User: What surface of the tRNA(fMet)-specific endonuclease VapC does this nanobody cover?

VapC: MYLVDTNVWLELLLLQERATEVRRFLQSVDADQLTMTEFALNSIGLITSKLRKEEVFEAFISDILEDSAVRRICLSAFDHAYQYVAAERNGLVLVSFDADFDKTDMKRKTPADLLESGFL

Starting nanobody: QVQLVESGGGLVQPGGSLRLSCAASGITILFRDVGWYRQAPGKQRELVARSIFVRKIDYADSVKGRFTISRDNDKSTVYLQMNSLKPEDTAVYYCNIESYSPSSPPGEDSWGQGTQVTVSS

Structure prediction before any mutation:
Amino acid sequence: MYLVDTNVWLELLLLQERATEVRRFLQSVDADQLTMTEFALNSIGLITSKLRKEEVFEAFISDILEDSAVRRICLSAFDHAYQYVAAERNGLVLVSFDADFDKTDMKRKTPADLLESGFL
Amino acid sequence: QVQLVESGGGLVQPGGSLRLSCAASGITILFRDVGWYRQAPGKQRELVARSIFVRKIDYADSVKGRFTISRDNDKSTVYLQMNSLKPEDTAVYYCNIESYSPSSPPGEDSWGQGTQVTVSS
Repeated sequence: MYLVDTNVWLELLLLQERATEVRRFLQSVDADQLTMTEFALNSIGLITSKLRKEEVFEAFISDILEDSAVRRICLSAFDHAYQYVAAERNGLVLVSFDADFDKTDMKRKTPADLLESGFL
Repeated sequence: QVQLVESGGGLVQPGGSLRLSCAASGITILFRDVGWYRQAPGKQRELVARSIFVRKIDYADSVKGRFTISRDNDKSTVYLQMNSLKPEDTAVYYCNIESYSPSSPPGEDSWGQGTQVTVSS
């Protein structure tokens, strides 16, 4: 079970430098093993709206939340503390590009880490 | 094993409608590009419609406004709604699902066996 952070989703949705890496990771994992927090979902919505890419967000909602087994975790919290607590409380592997998690006892993974490690 | 089973083809009069389905097993279509291609006798296989994950739907110019691709990610099923059918739409229609990202080890896209669509006046 994987908790996928906001920046991983955005890398794919906005076709950033590591979009291919993210796509390969997501294709290698059953959808029911993928989770996100409602905070991450709200952040994706705000960022795509600010960038005037509402079509991308609408497609994301339709494909991922309405028509797949990807899970949502409903918690009221903040940034890194929220993601850290969500992952720890639910026994999830945190998947994030945010190196600030390395300052904690949480062992975050990147999509590249998982593709190379044979977890998949 | 990946298997794609197409259905919904048949004989129809001009102006009629058909809905093609492609049920995928052994693979999920979530995060994958999916599409429909067709091949008429004596012609090369051509793109009809492609649903690029989260981004874009591409249609051949000849079918725009008449055909609609859709997907049900939970059921791993791809659809092609074909309206206002014309004799030139007569072809074998093939489902296509992306097997790997461009950076994966080599693997061909998954293809169905094809389903015949015949539009006769």

Model: A mostly helical patch, with hydrophobic Trp9, Leu13, Leu26, Phe60 and Ile64 alongside polar Arg23, Gln27 and Asp63. Numbering is sequential along each chain, with no antibody scheme. All structures and binding changes here are a computer model's predictions, not measurements.

User: What do the substitutions L30N and S101R do to the nanobody?

Model: Predicted binding is about the same, so the starting design remains the baseline. In CDR1, Leu30 lies against VapC's Ser68, while the polar Asn30 meets Ala31 instead. Position 101 in CDR3 has no lasting contact as serine or arginine.

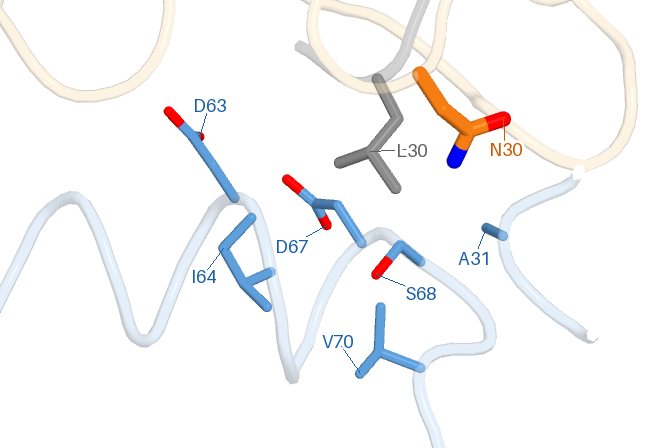
L30N near VapC's Ala31, Asp63 and Ser68, with the old side chain gray, the new one orange and target residues blue. In every panel, a dashed line is a polar contact in that particular model; the description keeps to bonds found in a majority of the models.

User: And V54A, in CDR2?

Model: Predicted affinity increases, and this mutant becomes the baseline. Val54 touches VapC's Leu13, Ala59 and Phe60. Alanine gives up Leu13 but adds a backbone hydrogen bond to Asp63. The binder's Phe53 also reaches Phe60, and its Arg55 bonds to the Leu13 backbone. The smaller side chain probably lets the loop settle closer.

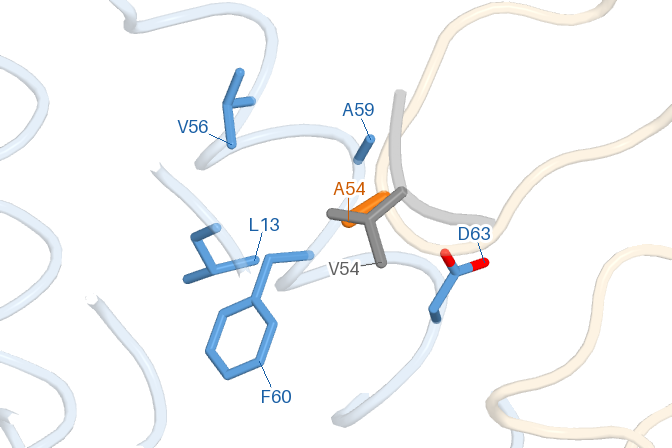
V54A beside VapC's Leu13, Ala59, Phe60 and Asp63.

User: What about K56P with G107E?

Model: The pair is predicted to stabilize the complex and is carried forward. Pro56 rests against VapC's Glu55, as the lysine does, and position 107 in CDR3 has no steady contact either way. The contacts don't explain the gain. Proline may stiffen CDR2, but neither substitution can be credited alone.

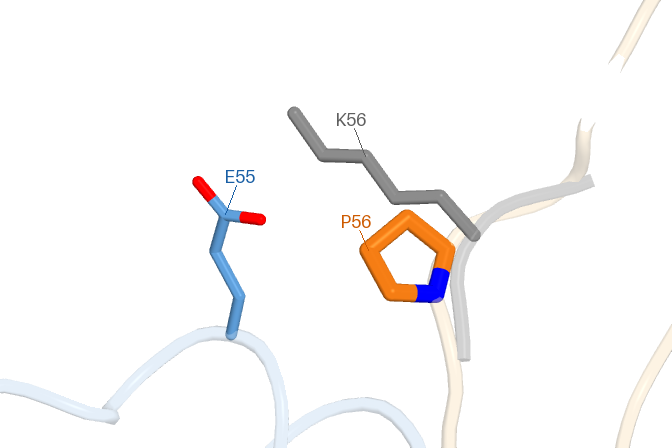
K56P next to VapC's Glu55.

User: How does R32Q fare in CDR1?

Model: Predicted binding is weaker, so the baseline stands. Arg32 lies along VapC's Gln27 and hydrogen-bonds to its backbone. The shorter, neutral glutamine keeps the contact but loses the bond, a likely cause. The binder's Glu98 also loses its links to Arg23 and Gln27.

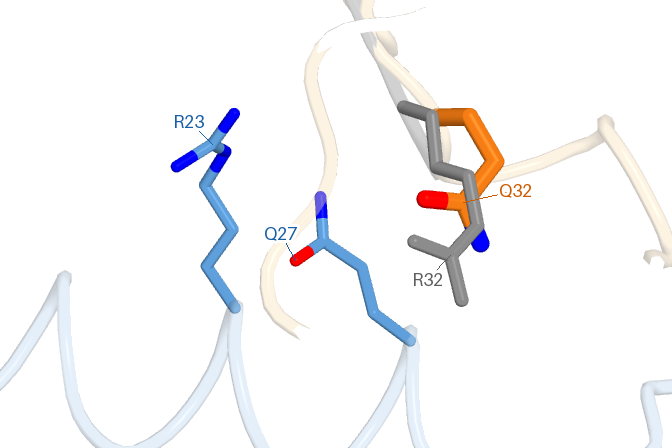
R32Q with VapC's Arg23 and Gln27.

User: Suppose T28G and I52V go in together.

Model: They are expected to help, and both join the baseline. Position 28 in CDR1 has no regular partner before or after. In CDR2, Ile52 grazes VapC's Arg23 and Val52 grazes Asp63. Such faint contacts leave the gain unexplained.

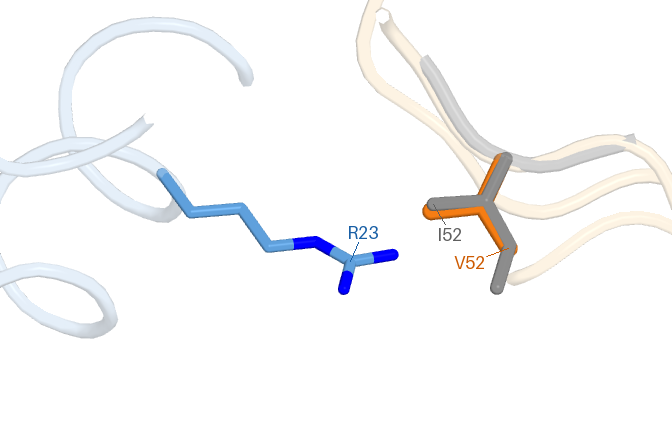
I52V near VapC's Arg23.

User: What happens with D33W and P102S?

Model: Predicted affinity hardly moves, and neither is kept. Tryptophan forfeits the salt bridge from CDR1's Asp33 to VapC's Arg23, and serine loses Pro102's contact with the target's Ser28. Neither finds a new partner, which suggests those contacts are dispensable.

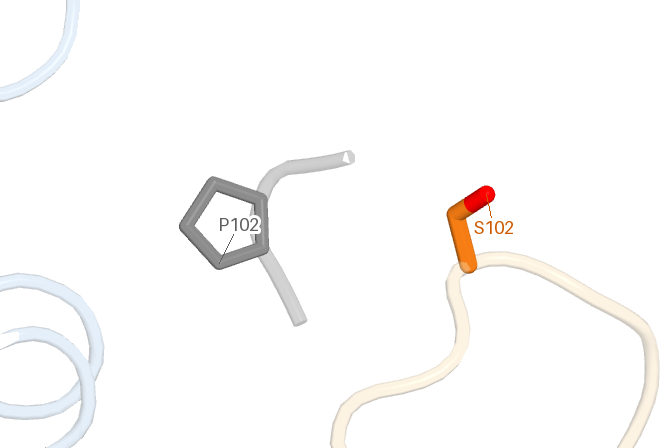
P102S, with the old binder laid onto the new pose and no target residue close enough to draw.

User: And R32N with R55K?

Model: Predicted binding is much weaker, so the baseline stays. Arg32 bonds to the backbone of VapC's Gln27, while Arg55 bonds to the backbone at Leu12 and Leu13 and lies against Leu13 and Leu15. The mutant has no reliable pose, so its contacts are unknown. Asparagine lacks arginine's reach and lysine its multi-pronged hydrogen bonding, and either could matter.

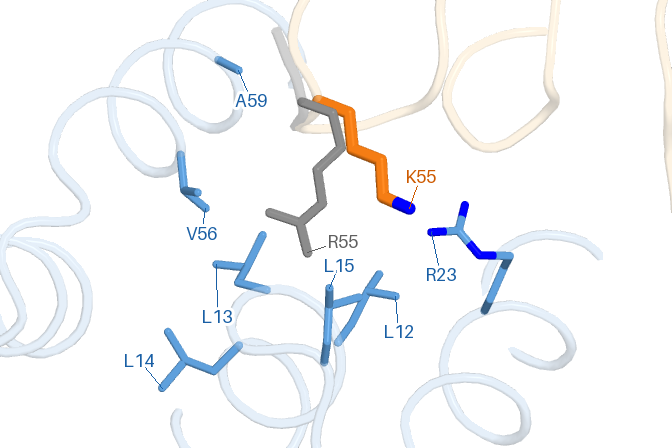
R55K near VapC's Leu12, Leu13 and Leu15.

User: What does R32Q alone do on the present baseline?

Model: It is again predicted to destabilize the complex and is dropped. Glutamine still touches VapC's Gln27 without bonding to its backbone, and the binder's Phe31 shifts from the target's Ile64 toward Gln27 and Ala31. The repeat supports a role for arginine's hydrogen bond.

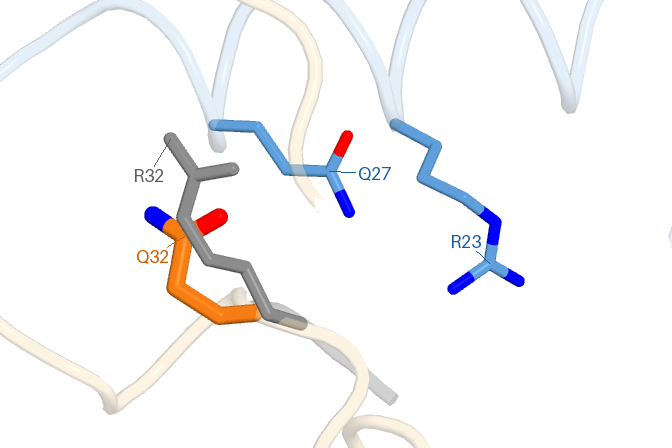
R32Q on this baseline, beside VapC's Arg23 and Gln27.

User: How about D33Q and Y100V?

Model: Predicted binding is essentially unchanged, and the baseline holds. Neutral Gln33 loses the salt bridge to VapC's Arg23. In CDR3, Tyr100 leans on the target's Arg24, whereas the smaller valine touches Gln27. Once more, the Asp33 bridge looks optional.

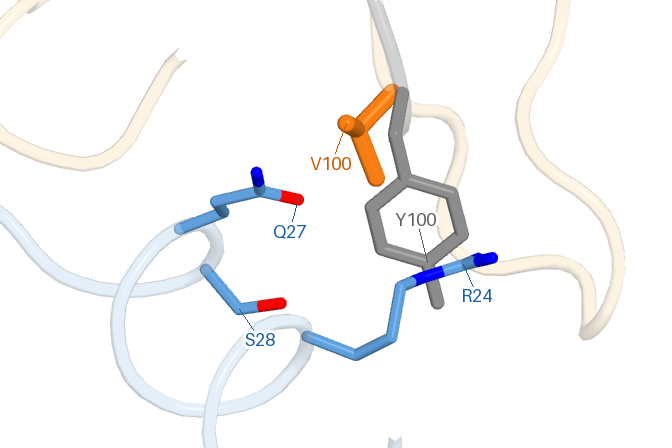
Y100V among VapC's Arg24, Gln27 and Ser28.

User: What comes of L30I plus F53Y?

Model: Predicted affinity decreases sharply, and both are discarded. In the baseline, Leu30 touches VapC's Asp63 and Ser68, and Phe53 nestles among Leu12, Phe60, Asp63 and Ile64. The mutant cannot be placed with confidence. A tyrosine hydroxyl may suit that largely hydrophobic site poorly, though isoleucine's branching could also be responsible.

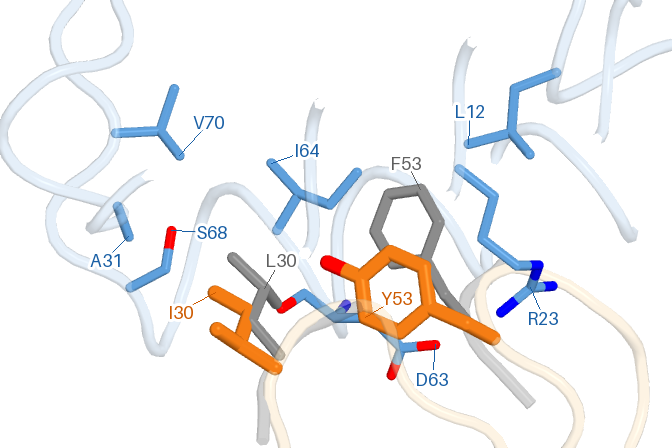
F53Y and L30I near VapC's Leu12, Asp63, Ile64 and Ser68.

User: And P105G with P106E, in CDR3?

Model: Predicted binding is stronger, making this mutant the baseline. Neither position holds a contact with VapC before or after. Elsewhere, the binder's Tyr100 gains a backbone hydrogen bond to Gln27 and Phe53 reaches Trp9, while Glu98 loses its links to Arg23 and Gln27. Removing two prolines may let the loop rearrange, and the added negative charge may suit the target's arginines.

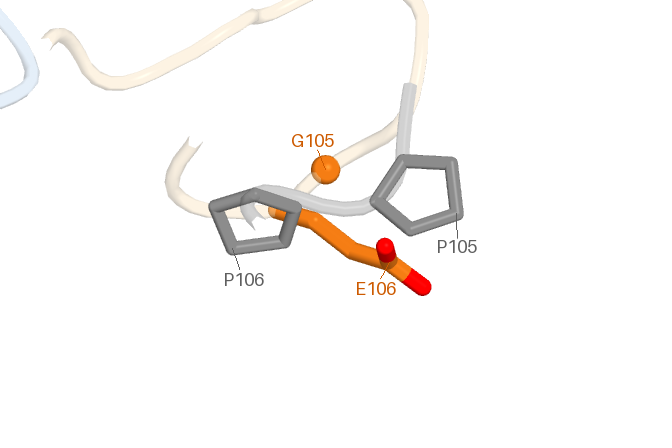
P106E and P105G, with no target residue close enough to draw.

User: What if R55L and P56N are combined?

Model: They are expected to hurt badly and are left out. Leu55 keeps arginine's contacts with VapC's Leu13 and Leu15, but its side chain cannot hydrogen-bond to the backbone at Leu12 and Leu13. Asn56 loses proline's contact with Glu55, and the binder's Ala54 loses its bond to Asp63. Hydrophobic contact alone seems insufficient at 55, although the proline's removal may contribute.

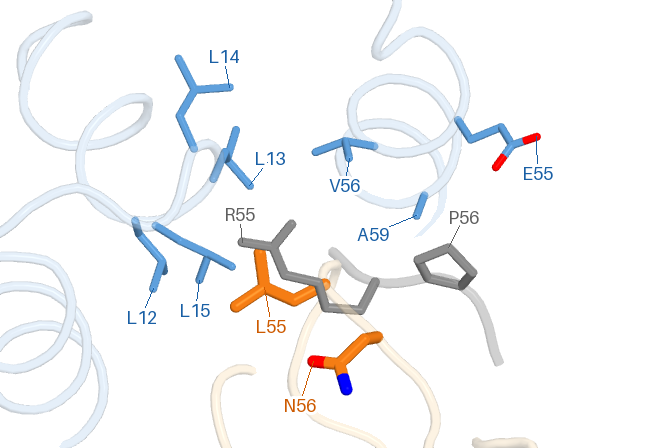
R55L and P56N beside VapC's Leu12, Leu13, Leu15 and Glu55.

User: How do L30F and A54D fare?

Model: This pair is predicted to destabilize the complex greatly, so the baseline stays. Phe30 adds VapC's Ala31 and Ile64 to leucine's contact with Asp63. Asp54 keeps the backbone bond to Asp63 and gains a salt bridge to Arg23, but trades Phe60 for Leu12 and Leu13. Placing a charge against leucines may cost more than the bridge returns, or the bulkier Phe30 may fit poorly.

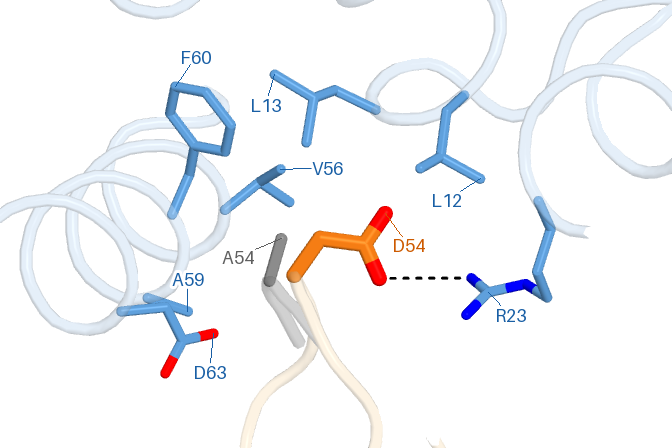
A54D among VapC's Leu12, Leu13, Arg23, Phe60 and Asp63.

User: What about S99D?

Model: Predicted affinity decreases, and serine is retained. Either residue only brushes VapC's Gln27, but with aspartate the binder's Tyr100 no longer rests against Gln27, and Pro102 leaves Ser28. The effect is probably indirect, through the shape of CDR3.

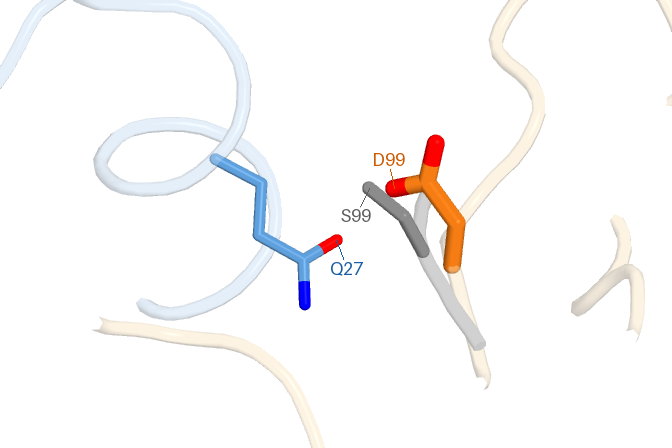
S99D near VapC's Gln27.

User: And A54L with P102H?

Model: Predicted binding is far weaker, and neither is adopted. Leu54 touches VapC's Leu12, Leu13 and Ala59, but loses alanine's Phe60 contact and its bond to Asp63. Its neighbours suffer too: Phe53 leaves Trp9 and Phe60, and Arg55 loses its bond to Leu12. His102 keeps the target's Ser28 and adds Leu115 and Leu120. Crowding at 54 would fit the other variants there, though histidine's share is unknown.

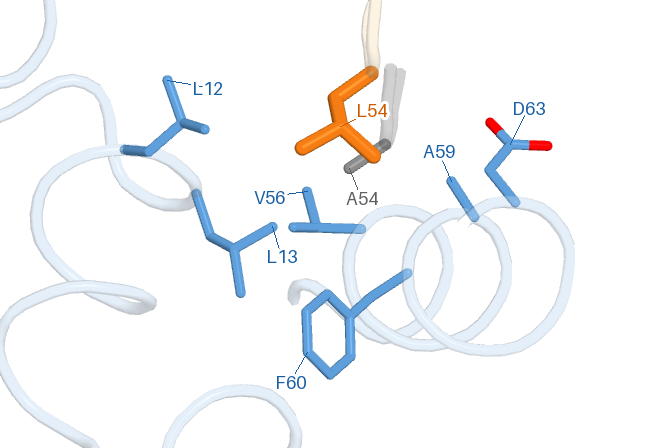
A54L among VapC's Leu12, Leu13, Ala59, Phe60 and Asp63.

User: Which design is best overall?

Model: The one carrying T28G, I52V, V54A, K56P, P105G, P106E and G107E. Its predicted binding is far stronger than the starting nanobody's, and its interface is modelled with confidence.

Final nanobody: QVQLVESGGGLVQPGGSLRLSCAASGIGILFRDVGWYRQAPGKQRELVARSVFARPIDYADSVKGRFTISRDNDKSTVYLQMNSLKPEDTAVYYCNIESYSPSSGEEEDSWGQGTQVTVSS

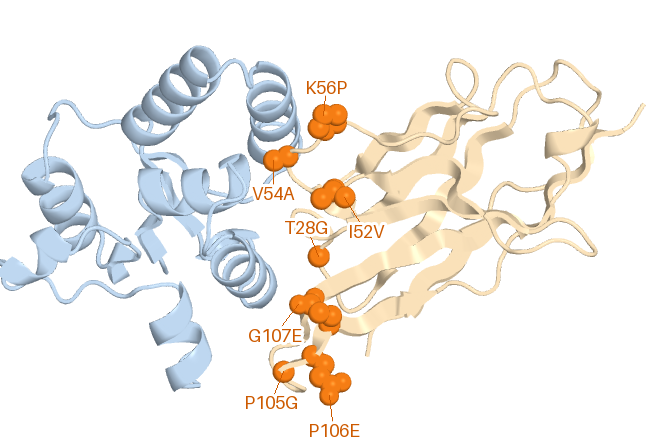
The whole final complex, with VapC pale blue, the nanobody pale orange and side chains that differ from the start as orange spheres.

User: So what does this target want from a binder?

Model: The predictions favor two phenylalanines on its hydrophobic patch. The binder's Phe31, never varied here, covers Trp9, Leu26, Leu34 and Ile64, while Phe53 covers Trp9, Leu12, Phe60 and Ile64. They also favor arginines that hydrogen-bond to the target's backbone, Arg32 at Gln27 and Arg55 at Leu12 and Leu13, with a small residue at 54 between Phe53 and Arg55.

In the final model, the binder's Pro56 meets Glu55, Tyr100 lies against Arg24 and Gln27, and Glu107 forms salt bridges with Arg23 and Arg24, though their separate contributions are untested. Position 33 appears tolerant.

The predictions argue against glutamine at 32 and aspartate at 99. Evidence from paired substitutions also counts against replacing Arg55, adding a hydroxyl at 53, or putting bulk or charge at 54, even when new contacts appear.